The target is complement factor H from Archelosauria.

Target sequence: MIGSRKIECIDGEWTSSPSCIEEEKTCGLPPLITKGSAVNIVHHQYVHGDIVEYECEENYVMTGPKTVNCLSGEWTSLPSCAGKLFR

Starting minibinder sequence: QQQQQQQQQQQQQRRQRQQQRQRQQQQQQRQQQQRQLAYNYQHTLKFYKKTMKKIKKMMKNPKLAKSKEFKRLMRRAKRYKRNLKNYKRLMRQN

Structure prediction before any mutation:
């Protein structure tokens, strides 16, 4: 489940304070990578817990994670795409 | 009385400056996002055109047009085309 409206961030933290708002932080467009792209772009912004998959251009090999997460307004580590070497 | 009027004018000027800064900041954010969307569109268009060139070349040979590689390229081109449509939509909504 995504979202910070779970127990500790509800108004009913048995207090009157509604100040637990982590889900206000959003990530922007998934970053471009050299010789690659995100598979399905649908939104201007993404929320905490969203996942975006990347693919490399034909004949490039992916290094690093295939998917990235939006965590607290920042995308996690991006993959890289390196060219295949042919002898 | 004069002091109260001056304080109200100073508060109003402060509010107007804050509103102006907020409008300028929002305009800058929209402009930056529009530039990023346009760049992403062109980046994806380059991949799409490259992929379609390969597909067109492979279509000239019936054996290649039935290959797993051809089918993979067709799926990739479809994904690029979908992203191009989405970038255009997002640019209109911005």
């Amino acid at each position: 489940m995504i979202g910070s409206r779970k127990i500790e961030c509800i108004d009913g933290e048995w207090t009157s304070s509604p100040s637990c708002i982590e889900e206000e932080k959003t990530c922007g467009l998934p970053p471009l990578i050299t010789k690659g792209s995100a598979v399905n772009i649908v939104h201007h912004q993404y929320v905490h817990g969203d996942i975006v998959e990347y693919e490399c251009e034909e004949n490039y090999v992916m290094t690093g994670p295939k998917t990235v997460n939006c965590l607290s307004g920042e995308w996690t580590s991006l993959p890289s795409c390196a060219g295949k070497l042919f002898r | 009385q004069q002091q109260q009027q001056q304080q109200q004018q100073q508060q109003q000027q402060r509010r107007q400056r804050q509103q102006q800064r907020q409008r300028q900041q929002q305009q800058q954010q929209r402009q930056q996002q529009q530039r990023q969307l346009a760049y992403n569109y062109q980046h994806t268009l380059k991949f799409y055109k490259k992929t379609m060139k390969k597909i067109k070349k492979m279509m000239k040979n019936p054996k290649l047009a039935k290959s797993k590689e051809f089918k993979r390229l067709m799926r990739r081109a479809k994904r690029y085309k979908r992203n191009l449509k989405n970038y255009k939509r997002l640019m209109r909504q911005n």

All structures and effects on binding here are computed, not measured, and rest on how a structure prediction model rates the interface.

What does L73->Y/R79->K/L90->F do to the starting design?

In the binder's third helix, L73 rests against target E58, R79 forms a salt bridge with target E55, and L90 lies across target V42, H43 and H44. The design scores below the start and is set aside. The model cannot place it reliably, so its new contacts are unknown. The two aromatic rings may be too bulky for sites that hold leucine.

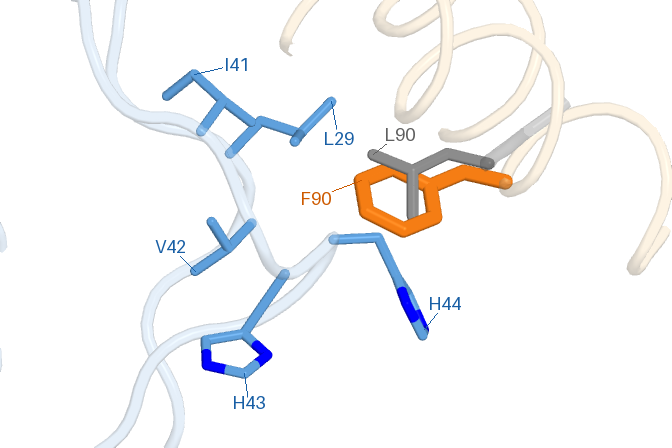
L90->F is shown with target L29, I41, V42, H43 and H44, with the old side chain gray, the new one orange and target residues blue. Only one of the repeated predictions is pictured each time, with dashes for its possible hydrogen bonds; a bond that most other predictions lack is treated as absent in the text.

How does L37->Y/F47->Q/N94->L fare?

In the first helix, L37 contacts target L29, and F47 covers target K35, G36, S37 and E57. The binder's terminal N94 only grazes target H44. This design is predicted to bind worse than the start, and its position on the target is uncertain. Trading a ring for polar glutamine could cost hydrophobic packing, though the substitutions cannot be judged separately.

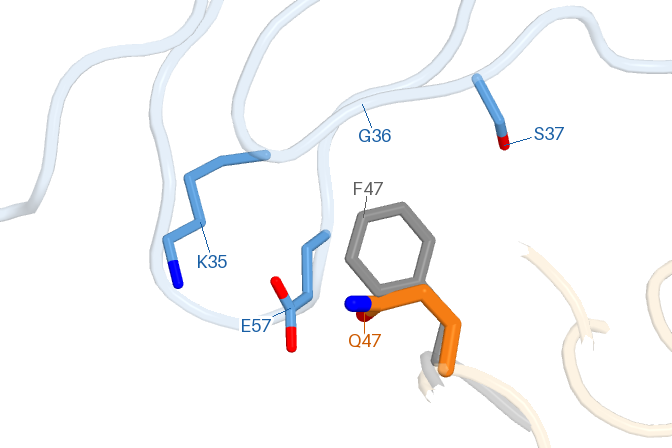
F47->Q is overlaid on the earlier pose, beside target K35, G36, S37 and E57.

What follows from R76->D/R79->Y/N94->E?

Binder R76 pairs with target E55 and E58 and hydrogen-bonds to the backbone of target C56. R79 also pairs with E55, while N94 sits at the edge of target H44. The predicted effect is strongly negative, and no dependable complex emerges. A likely reason is that the binder gives up two positive charges and presents an aspartate to an acidic patch.

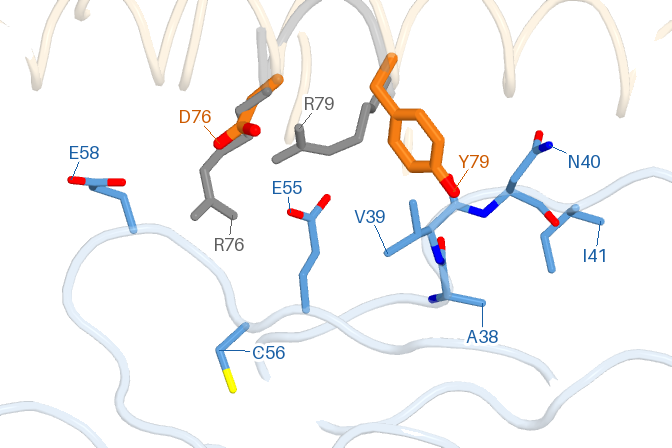
R76->D/R79->Y is overlaid on the earlier pose, with target residues including E55, C56 and E58.

Where does L37->M/N40->D/K50->Y land?

Binder L37 and N40 lean on target L29 and L32, respectively, and K50 makes a salt bridge with target E57 near the like-charged target K35. The design scores far below the start, with no trustworthy placement. Putting a charge beside a leucine could be costly, as could removing the partner of E57.

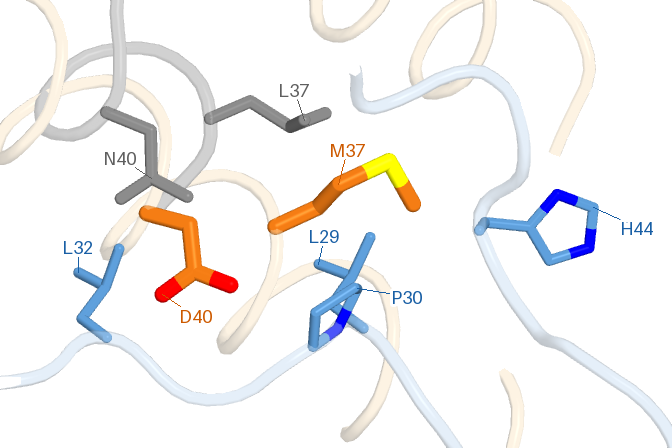
N40->D and L37->M appear with target L29, P30, L32 and H44.

What about Q33->R/R89->Q/L90->E?

Binder Q33 touches target H44, R89 hydrogen-bonds to the backbone of target V42, and L90 spans target V42 through H44. The combination is computed to be highly unfavorable relative to the start. Its geometry is too uncertain to read, but glutamate is plausibly a poor replacement for a leucine that packs against the target.

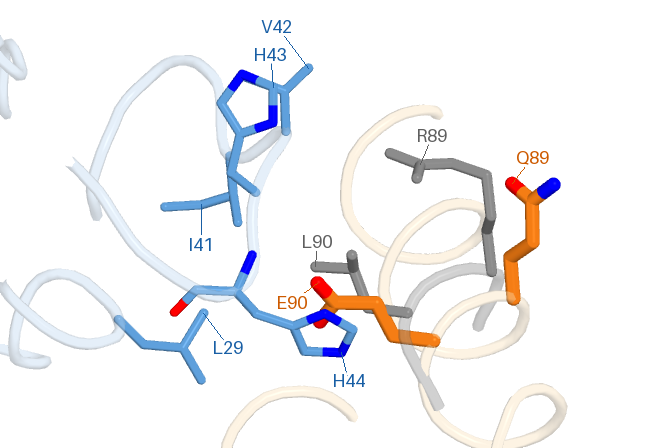
L90->E and R89->Q are overlaid on the earlier pose, near target V42, H43 and H44.

How does K50->H/R79->V/L90->T compare with the start?

Binder K50 and R79 supply salt bridges to target E57 and E55, and L90 covers target V42 through H44. The design is far inferior by the score, so the start remains the best design so far. The model settles on no convincing arrangement. Removing two positive charges and shortening a hydrophobic side chain may weaken several parts of the interface at once.

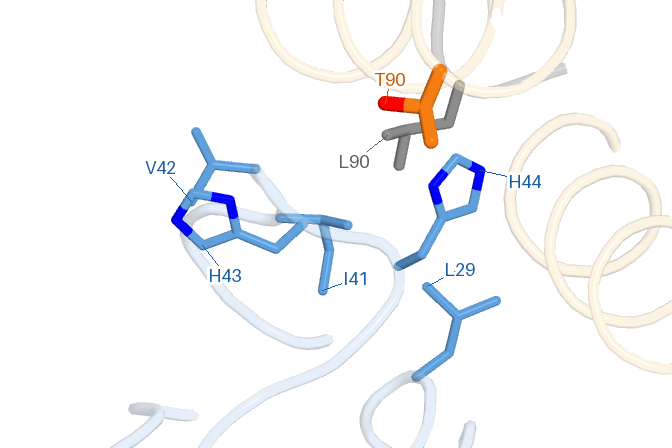
L90->T is overlaid on the earlier pose, beside target L29 and I41 through H44.

What happens with T44->I alone?

T44, in the binder's first helix, has no consistent contact with the target. The design scores far above the start and becomes the best design so far. I44 only brushes target S37, but elsewhere binder R76 gains packing against target E58 and binder N86 gains a hydrogen bond to target N40. Direct contact hardly explains so large a gain. Isoleucine is more hydrophobic than threonine and better suited to a helix, so it may steady the binder's own structure.

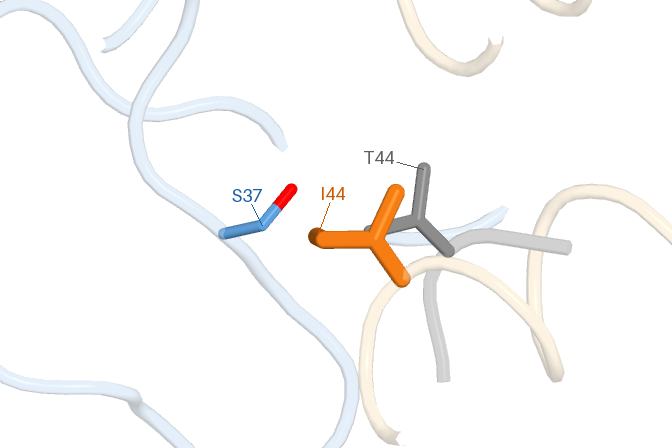
T44->I is shown next to target S37.

With I44 carried forward, what does I44->M/R76->V/R79->K do?

I44 lies just within reach of target S37, while the two arginines engage target E55, C56 and E58. The design is predicted to bind much worse than the best design so far. M44 skims target S37 through V39, and K79 pairs with target E53 and E55 and touches V39, though it nears the positive target K66. V76 scarcely reaches E55. The loss of R76's salt bridges and backbone hydrogen bond is a likely cause, although it is not tested alone.

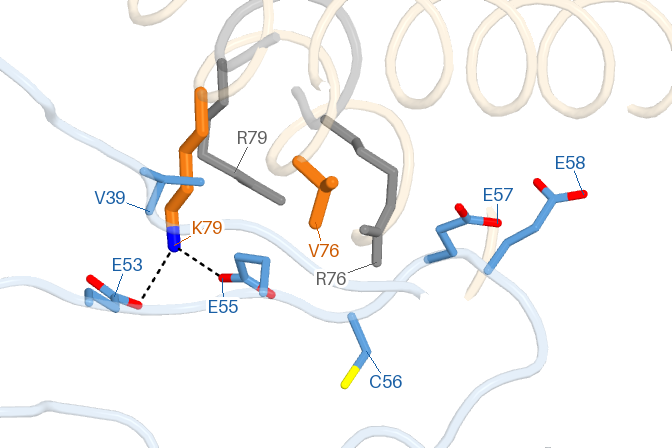
R79->K and R76->V are drawn with target V39, E53 and E55 through E58.

What comes of Q11->P/N40->Q/L90->M?

Binder Q11 makes no lasting target contact, binder N40 meets target L32, and L90 lies along target V42 through H44. The predicted effect is positive, and all three substitutions join I44 in the best design so far. Q40 keeps L32, reaches target L29 and hydrogen-bonds to the backbone of target P30. M90 retains the packing but not the backbone hydrogen bond to H44, and P11 stays out of the interface. Glutamine's extra reach may help, but no single substitution can take the credit.

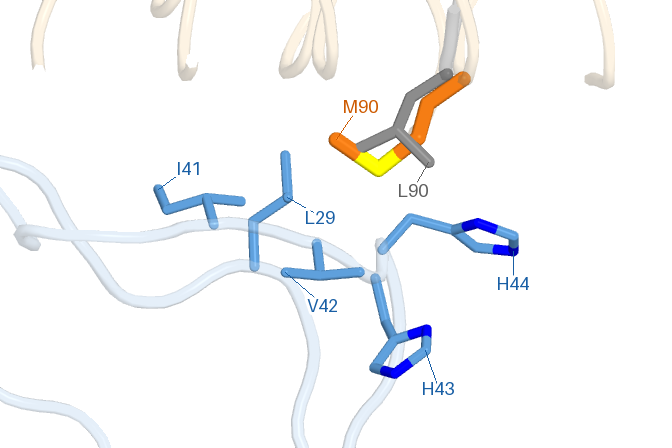
L90->M appears with target L29 and I41 through H44.

How does the binder respond to I44->L/F47->Y/R89->S?

I44 lightly touches target L32 and S37, F47 rests on target K35, G36 and E57, and R89 bonds to the backbone of target V42. The design falls far below the best design so far in score. Y47 keeps the packing and adds a hydrogen bond to the K35 backbone, L44 grazes S37, and S89 loses hold of the target. Serine may be too short, or leucine may not support the fold as isoleucine does.

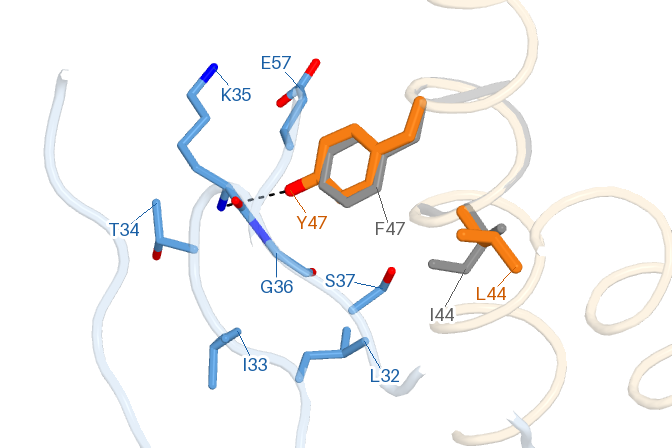
F47->Y and I44->L are shown with target L32 through S37 and E57.

What is the effect of N86->R?

N86, in the third helix, sits against target I41 and hydrogen-bonds to its backbone. The substitution is computed to be unfavorable and is dropped. R86 keeps that bond, adds one to target N40 and shifts its packing to target V42. However, binder N83 loses its bond to the backbone of target A38, and R76 loses packing on target E58. The compact asparagine probably fits better with its neighbors along this stretch of backbone.

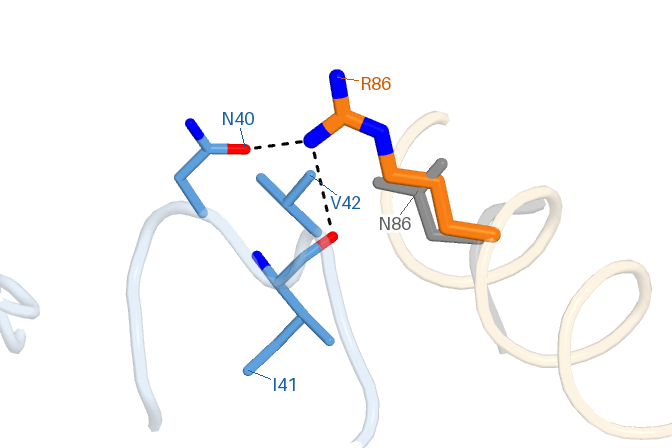
N86->R is drawn beside target N40, I41 and V42.

How does K50->R score?

Binder K50 pairs with target E57, close to target K35. The design scores level with the best design so far and is not adopted. Arginine preserves both the salt bridge and the nearby like charge, which suggests that either positive residue serves. Binder R76 loses some packing on target E57 and E58, with no evident net cost.

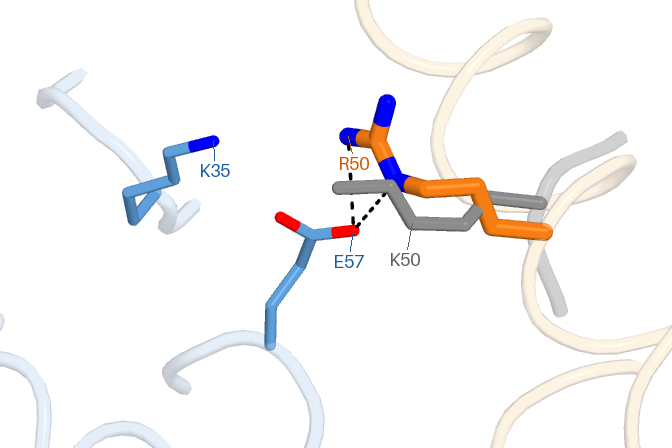
K50->R appears with target K35 and E57.

What does Q33->N do?

In the best design so far, Q33 makes only glancing contact with target H44 and Q45. The predicted effect is neutral, and glutamine stays. The shorter N33 settles against H44, but exchanging one amide for another at the interface's edge seems to matter little.

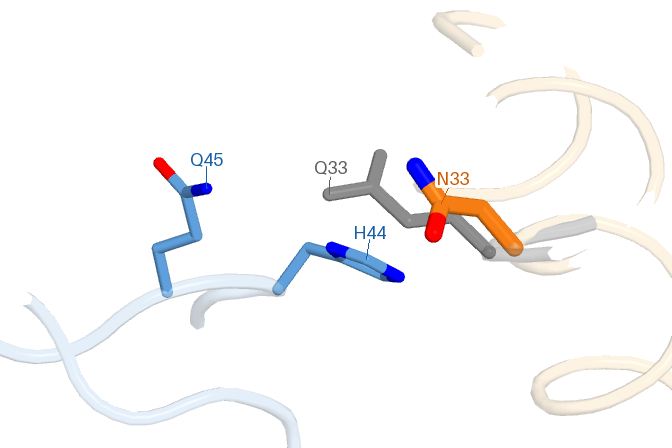
Q33->N is shown near target H44 and Q45.

And how does F47->M turn out?

The ring of binder F47 lies over target K35, G36 and E57. The design is predicted to bind about as well as the best design so far, which is retained. M47 touches G36 and E57 but not K35, and binder H43 gains a hydrogen bond to the G36 backbone. An aromatic ring appears dispensable if another hydrophobic side chain takes its place.

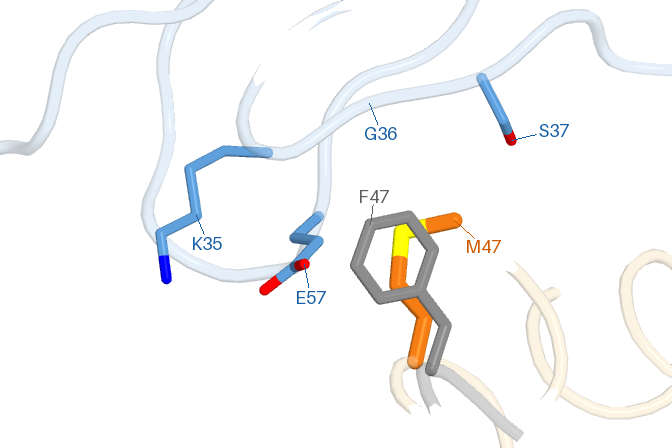
F47->M is drawn with target K35, G36, S37 and E57.

What results from Q33->M/F47->L/K50->R?

Q33 skims target H44 and Q45, F47 covers target K35, G36 and E57, and K50 pairs with E57. The design is superior by the score and becomes the best design so far. M33 packs against target L29 and H44, L47 contacts G36 and E57, and R50 keeps the salt bridge. Binder H43 gains hydrogen bonds to the backbone of target I33 and G36. Since K50->R alone is neutral, the gain may come from methionine's hydrophobic contact or from leucine leaving room for H43, though neither is isolated.

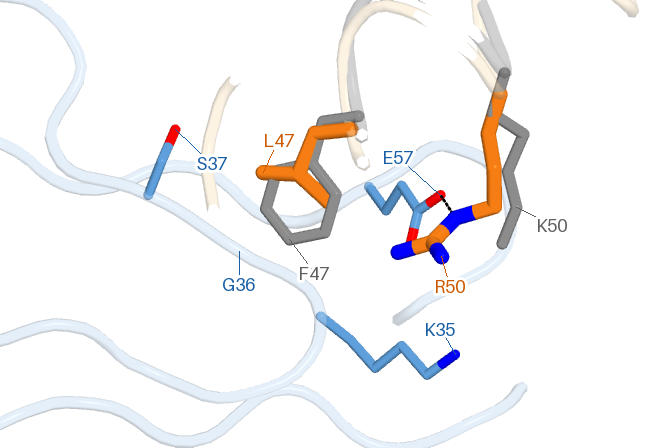
F47->L/K50->R appears with target K35, G36, S37 and E57.

Where does Q40->R/R82->E/Y87->L stand?

Binder Q40 contacts target L29, P30 and L32, R82 hydrogen-bonds to target N40, and Y87 leans on target I41. The design scores far below the best design so far. R40 reproduces glutamine's contacts, but E82 and L87 no longer engage the target, and binder H43 loses its packing on L32 and both backbone bonds. These losses on both contacting helices probably explain the drop, with each substitution's share unknown.

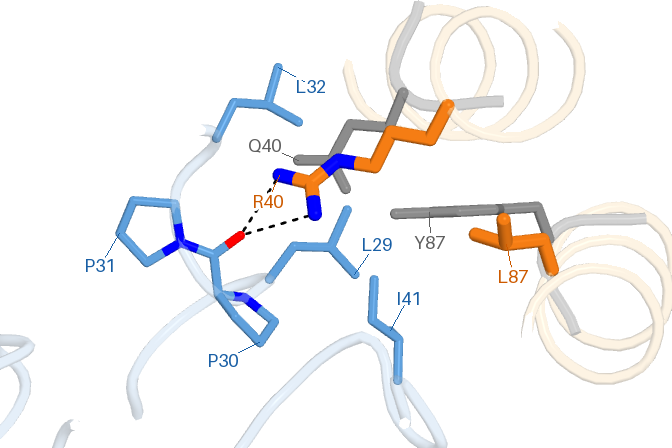
Q40->R and Y87->L are shown with target L29 through L32 and I41.

What happens with R72->K?

Binder R72 pairs with target E58 in the starting design but has no stable partner in the best design so far. The substitution is computed to make essentially no difference and is not kept. K72 likewise finds no partner, so an exchange that preserves the charge presumably changes little.

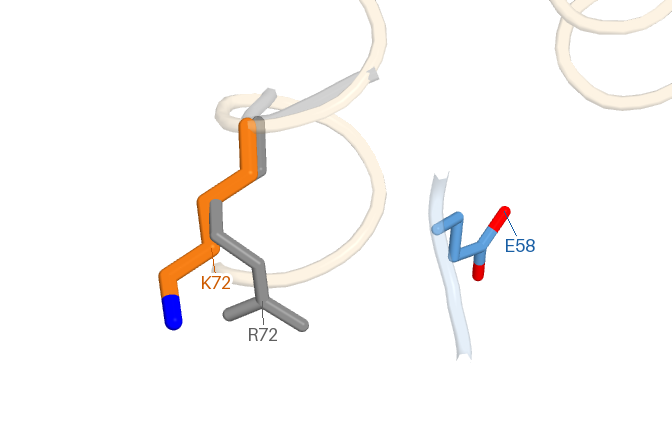
R72->K is drawn with target E58.

Which design is best overall?

It carries Q11->P/Q33->M/N40->Q/T44->I/F47->L/K50->R/L90->M. It scores far above the start, and the model is confident in its interface.

Final sequence: QQQQQQQQQQPQQRRQRQQQRQRQQQQQQRQQMQRQLAYQYQHILKLYKRTMKKIKKMMKNPKLAKSKEFKRLMRRAKRYKRNLKNYKRMMRQN

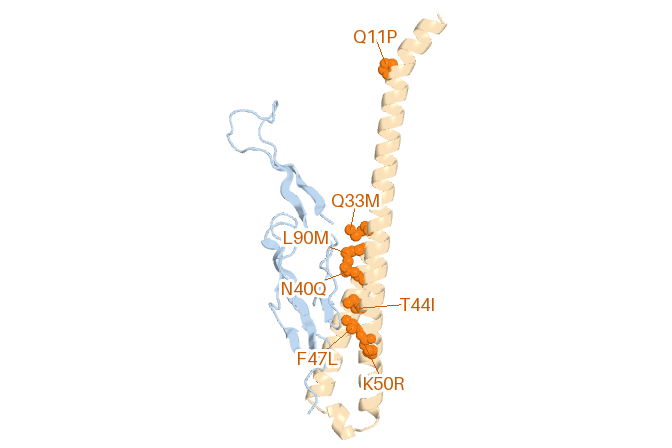
The whole final complex is shown with the target pale blue, the binder pale orange and side chains that differ from the start as orange spheres.

What does this target want from a binder?

The predictions favor two helices that bring hydrophobic packing, backbone hydrogen bonds and positive charge to different parts of the target. On the first helix, they favor M33, L37, Y39 and Q40 around target L29 and L32, with binder Q40 and H43 also bonding to the target's backbone. Position 47 suits a hydrophobic side chain, which need not be aromatic. Isoleucine at 44 gives the clearest single gain despite minimal contact, so positions beside the interface deserve attention too.

The target's acidic E55, E57 and E58 are best met by lysine or arginine at binder position 50 and arginines at 76 and 79, with L73 packing alongside. Further along the third helix, the predictions favor hydrogen bonding from R82, N83, N86 and R89 to target A38 through V42, mostly to its backbone. Binder Y87 and a methionine or leucine at 90 add packing at that end.

The predictions disfavor arginine at 86. They also go against designs that remove positive charge facing the acidic patch, put acidic residues at 40, 76, 82 or 90, or shorten Y87 or R89, although those warnings come from combined substitutions and are less certain for any one position.